The target is a pimeloyl-ACP methyl ester carboxylesterase from Actinomycetota. Its site is a patch of helices and loops, where hydrophobic side chains lie among glycines, histidines and charged residues.

Target sequence: MKVDINGTTLHYVEAGTRGEPILLVHGFPETSYAFHRVMPLLAGNHRVFAVDLRGFGDSAAGDNDSATAAEDLHQLIAHFGVGPVHLVGQDIAGGAVYRLAATHPEDVRTLIAVEMGLAGYGLEALADVTHGGAWHIGVLAAPGVPEMLLAGHEREFLEYLLPAGDVGEFARTYARPGGWRGAAGLYRSMLREGDELRALPTLTMPVLAVGPFAVATMRQVAQQVTAVELDGVGHYVALEAPERLAHAVLDFIRGC

The binder is a nanobody, which starts as: QVQLVESGGGLVQPGGSLRLSCAASGRLEDLGGPYYMAWFRQAPGQGLEAVATILSVGGFIYYADSVKGRFTISRDNSKNTLYLQMNSLRAEDTAVYYCAARGFYDPDKDYWGQGTLVTVSS

In silico complex, binder last:
């Protein structure tokens, strides 16, 4: 499915026909395809949507930042016409889903934060290679550098980052013209937005935090945090443990 | 290749304290960027429980609710050593404690120590 909203075209997938709606928001280097095994597990009890963020997947290529992505999600929820959602965000989507939850709490029944951090609450430190940080953040944030270094090497780069398995679907859309601009934009906003995120109100809706990175982050910005750590599961939770993620999400929603 | 060796386990009275150490050796750069170091425990007849986790960068620390306020995870990068300070110990803290190191992005970078036994008994 594709929809024109907020000056762009967003692609999303949908499963299920009833129950409280769930919106799944991928991070880097993934797309909505990250949730292809999670969605059927949720769809028995819920209407489930998974979006390709602006500049990612089958959404229109082009620039992004976390404030624009938050407005995209706000307008997408309005387009669905299903009322407030259970909002799931992972990784670099953190700025967007946090902005959405803090500025449009009427859209967000609960927030489910999966292996995500926030600028202004320590996330920027992941760029510090002198302390074991992720070198690719600098590559993605530097103007023109993703195109210079990663074009023609999409599969190799994703095989370096992602769990073993078929990365071809994730690599496919990065290979298109302008395919790196969305990710680059989100990493640039990540490195600059800390003061803006610290100025947002503390979240009052229930929050599930999955993974120690998300737990440490969300306890700083939300009143009601349920913590889950999935033993043996790394950063790419939906790919590595779709059944355990779906179970944690459903249990959390039922307890609300 | 990363090797992890725990020490500091033993018998202690309820209310007492212990400090566990985990010496990491080998090539920590083989973890490939950010990595977690963590303490896990397994009580007799129970599954594995994550106790405390620290990310290599950014000061991110997680504690299980069962130990929060009593246990402190820390590390000394100059010695490549992870610590768990355990205060106000209880009988239910009795377990084998394992040190682990895991790549943040690379699931194949998952290294474990052999464990150290902590027994809390009067």
């Amino acid at each position: 499915m594709k929809v024109d909203i907020n000056g762009t075209t967003l692609h999303y997938v949908e499963a299920g026909t009833r129950g409280e709606p769930i919106l799944l928001v991928h991070g880097f280097p993934e797309t909505s395809y990250a949730f292809h095994r999670v969605m059927p597990l949720l769809a028995g009890n819920h209407r489930v949507f998974a979006v390709d963020l602006r500049g990612f997947g089958d959404s229109a290529a082009g620039d992004n930042d976390s404030a624009t992505a938050a407005e995209d999600l706000h307008q997408l929820i309005a387009h669905f016409g299903v009322g407030p959602v259970h909002l799931v965000g992972q990784d670099i989507a953190g700025g967007a889903v946090y902005r959405l939850a803090a500025t449009h709490p009427e859209d967000v029944r609960t927030l489910i934060a999966v292996e995500m951090g926030l600028a202004g609450y320590g996330l920027e430190a992941l760029a510090d290679v002198t302390h074991g940080g992720a070198w690719h953040i600098g590559v993605l944030a530097a103007p023109g550098v993703p195109e210079m270094l990663l074009a023609g090497h999409e599969r190799e780069f994703l095989e370096y980052l992602l769990p073993a398995g078929d990365v071809g679907e994730f690599a496919r859309t990065y290979a298109r013209p302008g395919g790196w601009r969305g990710a680059a934009g989100l990493y640039r906003s990540m490195l600059r937005e800390g003061d803006e995120l610290r100025a947002l109100p503390t979240l009052t809706m229930p929050v599930l935090a999955v993974g120690p990175f998300a737990v440490a982050t969300m306890r700083q910005v939300a009143q009601q945090v349920t913590a889950v750590e999935l033993d043996g599961v790394g950063h790419y939770v939906a790919l590595e443990a779709p059944e355990r993620l779906a179970h944690a999400v459903l249990d959390f929603i039922r307890g609300c | 290749q990363v090797q992890l060796v725990e020490s500091g386990g033993g018998l202690v009275q309820p209310g007492g304290s212990l400090r566990l150490s985990c010496a990491a050796s080998g090539r920590l750069e083989d973890l490939g960027g950010p990595y977690y170091m963590a303490w896990f425990r397994q009580a007799p007849g129970q599954g594995l429980e994550a106790v405390a986790t620290i990310l290599s960068v950014g000061g991110f620390i997680y504690y299980a609710d069962s130990v929060k306020g009593r246990f402190t995870i820390s590390r000394d990068n100059s010695k490549n050593t992870l610590y768990l300070q355990m205060n106000s110990l209880r009988a239910e803290d009795t377990a084998v404690y394992y040190c682990a190191a895991r790549g943040f992005y690379d699931p194949d970078k998952d290294y474990w120590g052999q464990g150290t036994l902590v027994t809390v008994s009067s």

All structures and binding effects here are computational predictions rather than laboratory measurements. Numbering is sequential along each chain and follows no antibody scheme. Every substitution is in the binder and is made on the running best, initially the starting design.

Does P34V improve predicted affinity? This CDR1 proline rests against target L126, G132, G133 and A134. No, predicted affinity is steady, and the proline stays. Valine keeps G133 and makes a backbone hydrogen bond with G132, perhaps offsetting the lost packing.

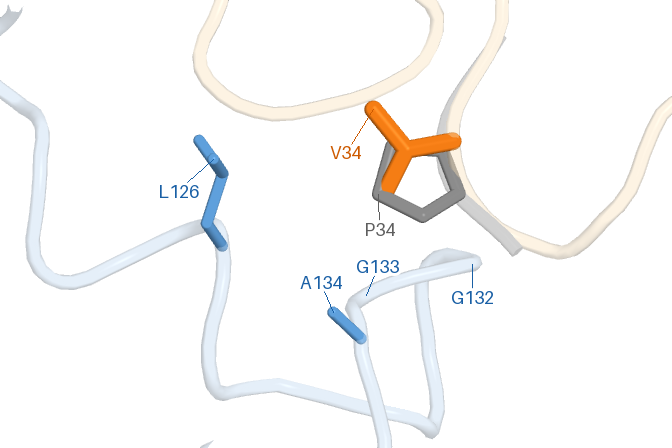
P34V beside target L126, G132, G133 and A134, with the old side chain gray, the new one orange and target residues blue. Each close-up shows one of several predicted models, with close polar atoms joined by dashes; the discussion ignores those that don't recur across predictions.

Would G58A, at a CDR2 glycine that grazes target G122 and A125, compromise the binder's hold? Unlikely; the modelled hold stays about the same, and glycine is retained. Alanine grazes the same residues, so its methyl seems tolerated but adds little.

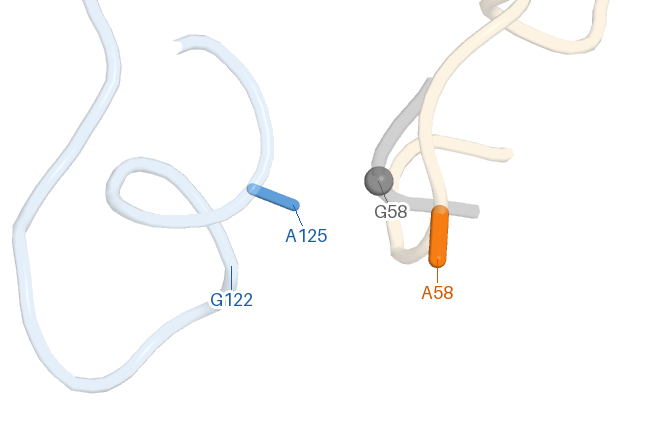
G58A beside target G122 and A125.

True or false: Y36N, replacing a CDR1 tyrosine that hydrogen-bonds to target E115 and touches P212, would outperform the running best? False, the two are predicted to tie, so tyrosine stays. Asparagine makes no lasting target contact, which suggests that the tyrosine's interactions contribute little overall.

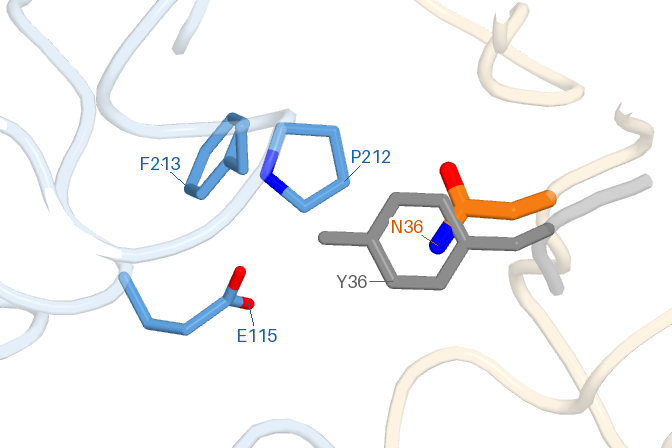
Y36N near target E115, P212 and F213.

Is Y36W, at that same tyrosine beside target E115 and P212, harmful or helpful to the complex? Helpful, by prediction, and this design becomes the running best. Tryptophan gives up the E115 hydrogen bond but covers both P212 and F213 of the target. Its broader ring probably buries more of this hydrophobic patch.

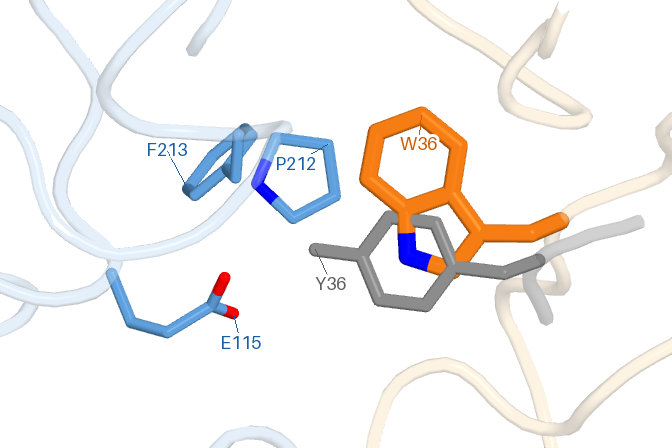
Y36W near target E115, P212 and F213.

Can you tell whether W36Y, K109Y and D110R together improve affinity? Binder W36 lies against target P212 and F213, while the two CDR3 residues have no lasting target contact. Computed affinity is steady, and none of the three is kept. Tyrosine touches only P212, and the new CDR3 side chains stay clear of the target. The contacts don't explain why losing tryptophan costs nothing evident here.

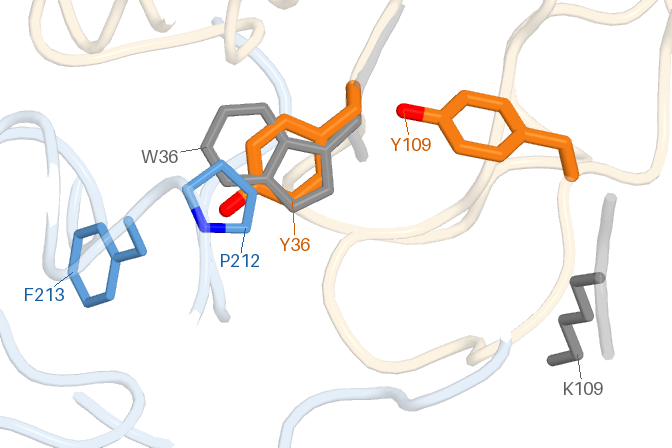
W36Y and K109Y, with target P212 and F213.

Would S56N, at a CDR2 serine that brushes target H131 and G132, loosen the hold? Unlikely; the hold is predicted to tighten, and N56 joins W36 in the running best. Asparagine only brushes the same pair in this model, so the contacts offer no clear reason.

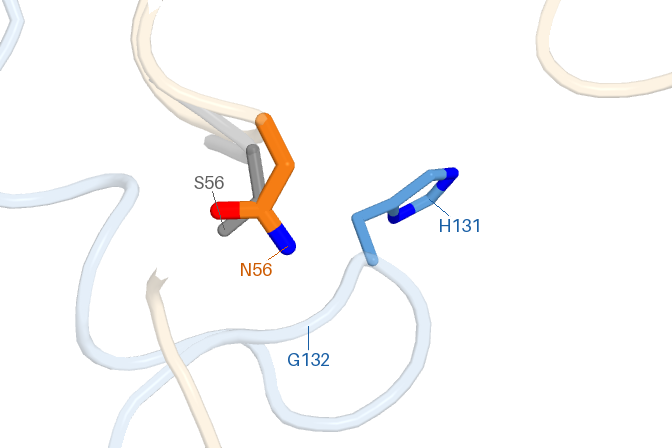
S56N beside target H131 and G132.

True or false: G58L, at the glycine skimming target G122 and A125, would beat the running best? False, it is predicted to bind far worse and is dropped. The binder can no longer be placed reliably on the target. Since alanine is tolerated, the likely trouble is leucine's bulk.

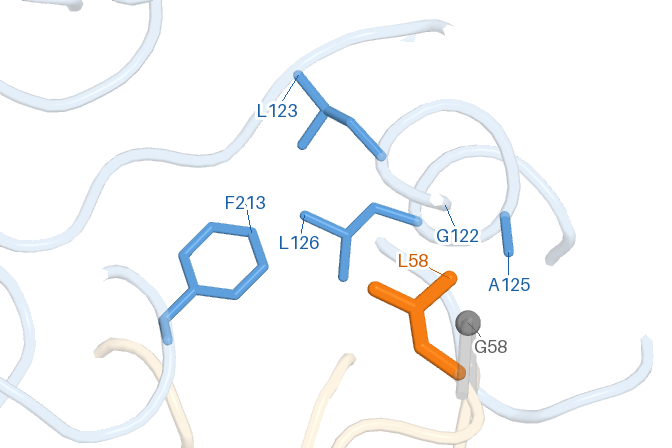
G58L with target G122, L123, A125, L126 and F213.

Is Y62H harmful or helpful, given that this CDR2 tyrosine lies against target P212, V215 and E229? Harmful in the model, so tyrosine stays. Histidine keeps V215 and hydrogen-bonds to E229 but loses P212. The polar bond apparently cannot replace the larger ring's packing.

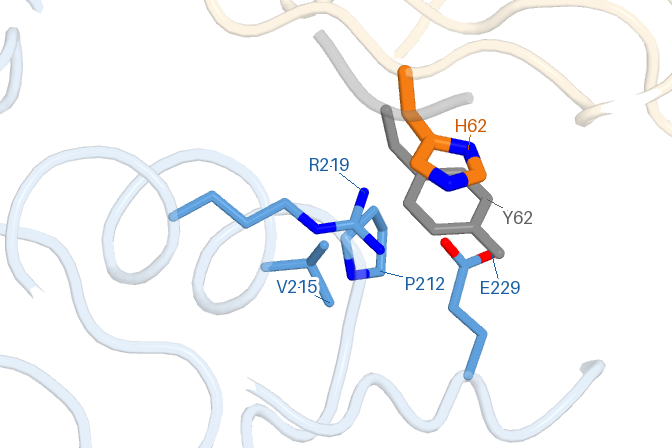
Y62H near target P212, V215, R219 and E229.

Does F104K, replacing a CDR3 phenylalanine nestled against target F213 and H235, improve affinity? No, predicted affinity drops, and phenylalanine remains. Lysine forms a salt bridge with target E115, hydrogen-bonds to H235 and touches L126 and F213, while binder Y105 and P107 lose some packing. Burying a charge in place of a ring may cost more than the new bonds repay.

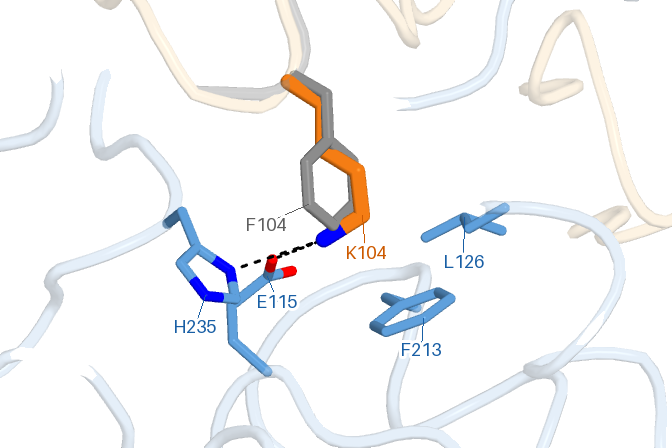
F104K among target E115, L126, F213 and H235.

Would W36H, T53M and D110A together compromise the hold? Binder W36 covers target P212 and F213, binder T53 in CDR2 just reaches target E229, and binder D110 has no lasting target contact. Unlikely; the modelled hold tightens, and all three enter the running best. Histidine and methionine both touch target P212, while alanine stays clear. Binder L55 also regains contact with target F213, and binder Y63 gains a backbone hydrogen bond to target R219. Repacking around P212 may be responsible, but no single substitution can take the credit.

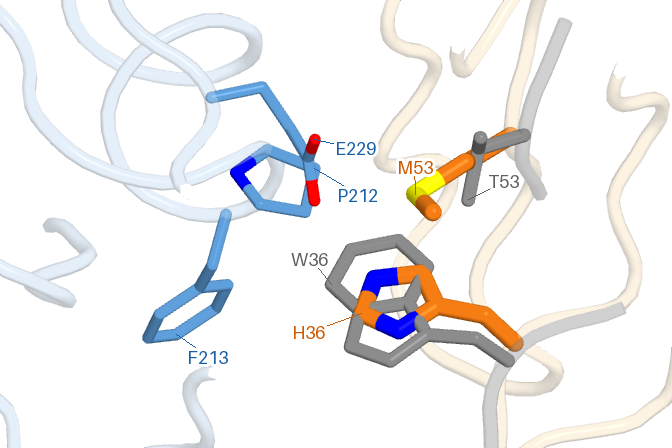
W36H and T53M near target P212, F213 and E229.

True or false: F104S, removing the ring that now meets target L126, F213 and H235, would outperform the running best? False, it is expected to underperform by a wide margin and is discarded. Serine makes only a backbone hydrogen bond with H235. Together with the lysine result, this suggests a need for a large hydrophobic side chain.

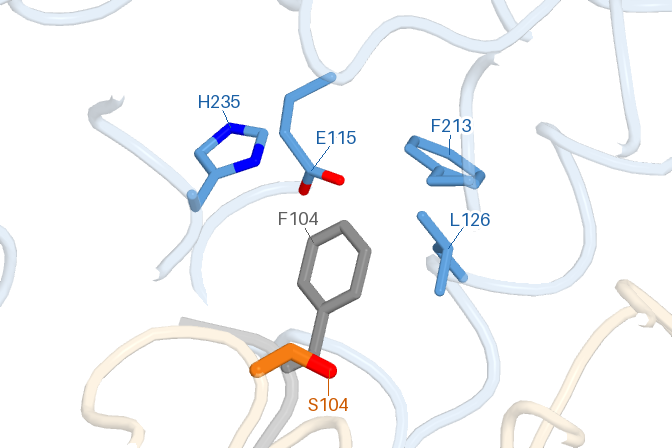
F104S among target E115, L126, F213 and H235.

Is V57L harmful or helpful, at a CDR2 valine touching target A125, L126 and H131? Neither; the prediction is roughly neutral, and valine stays. Leucine meets the same residues, so its extra carbon seems to bring no net gain.

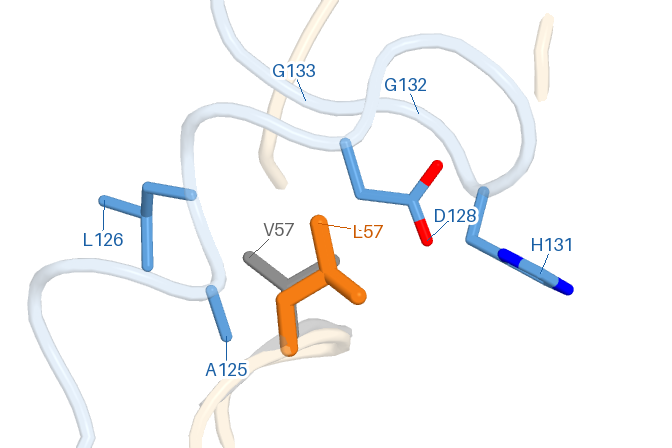
V57L beside target A125, L126 and H131.

Can you tell whether N56L improves affinity? In the current model, this asparagine hydrogen-bonds to the backbone of target H131. Computed affinity falls sharply, so asparagine is kept. Leucine merely grazes H131, and its side chain cannot make that bond. As serine also trails asparagine, both polarity and reach may matter.

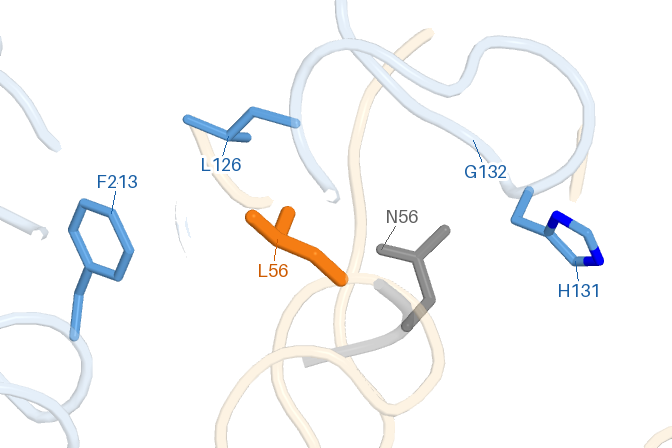
N56L with target L126, H131, G132 and F213.

Would Y62R, replacing the tyrosine that spans target P212, V215 and E229, weaken the hold? Yes, the predicted hold is much weaker, and tyrosine again stays. Arginine keeps P212 and forms a salt bridge with E229 but loses V215, while binder Y63 and K68 lose contacts with target R219. As with histidine, a polar gain seems a poor trade for the tyrosine's coverage.

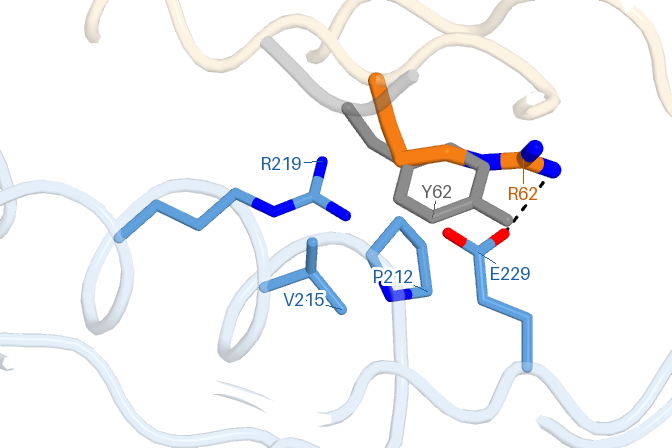
Y62R near target P212, V215, R219 and E229.

True or false: R102Y, at a CDR3 arginine skirting target E229, D231, G232 and V233, would beat the running best? False, it is predicted to underperform, so arginine remains. Tyrosine finds no stable target contact. The arginine's positive charge may suit the acidic E229 and D231 even without close pairing.

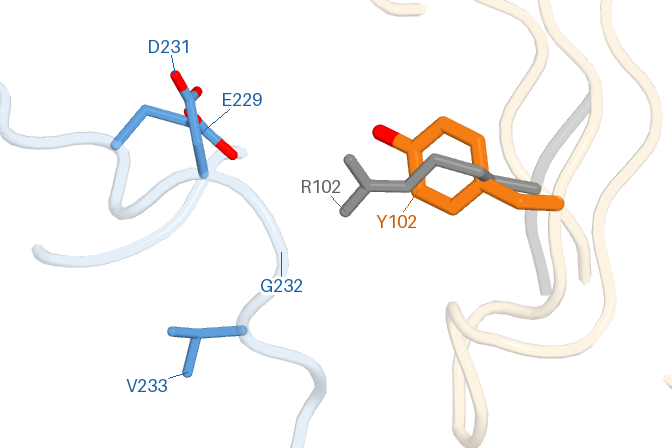
R102Y near target E229, D231, G232 and V233.

The best design overall carries Y36H, T53M, S56N and D110A relative to the start. It is predicted to bind far better, with a confidently modelled interface.

Final sequence: QVQLVESGGGLVQPGGSLRLSCAASGRLEDLGGPYHMAWFRQAPGQGLEAVAMILNVGGFIYYADSVKGRFTISRDNSKNTLYLQMNSLRAEDTAVYYCAARGFYDPDKAYWGQGTLVTVSS

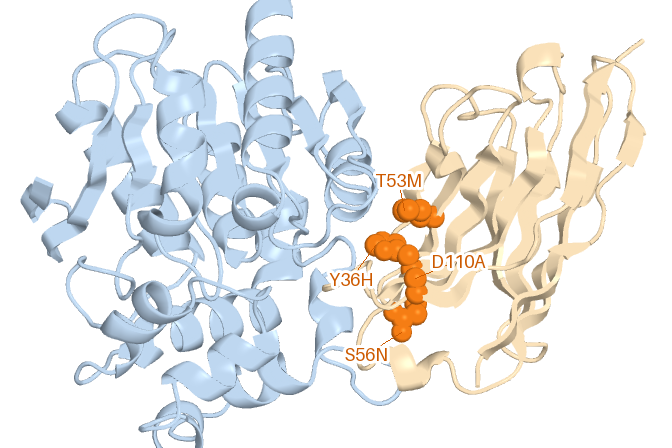
The whole final complex, with the target pale blue, the binder pale orange and side chains that differ from the start as orange spheres.

The predictions favor a binder that covers the target's hydrophobic surface around L126, P212, F213 and V215. The clearest preferences are for aromatic rings at binder F104 and Y62, and for a polar N56 within hydrogen-bonding reach of the target's H131 backbone. Beside target P212, tryptophan at binder position 36 helps, and H36 with M53 does better still when introduced alongside A110. Binder position 57 accepts valine or leucine, and position 102 prefers arginine to tyrosine. Binder L55, F60 and Y105 add packing and D65 forms a salt bridge with target R219, though their importance is untested.

The predictions argue against bulk at binder position 58, a hydrophobic replacement for N56, and smaller polar or charged replacements for Y62 and F104, even when these bring a new hydrogen bond or salt bridge.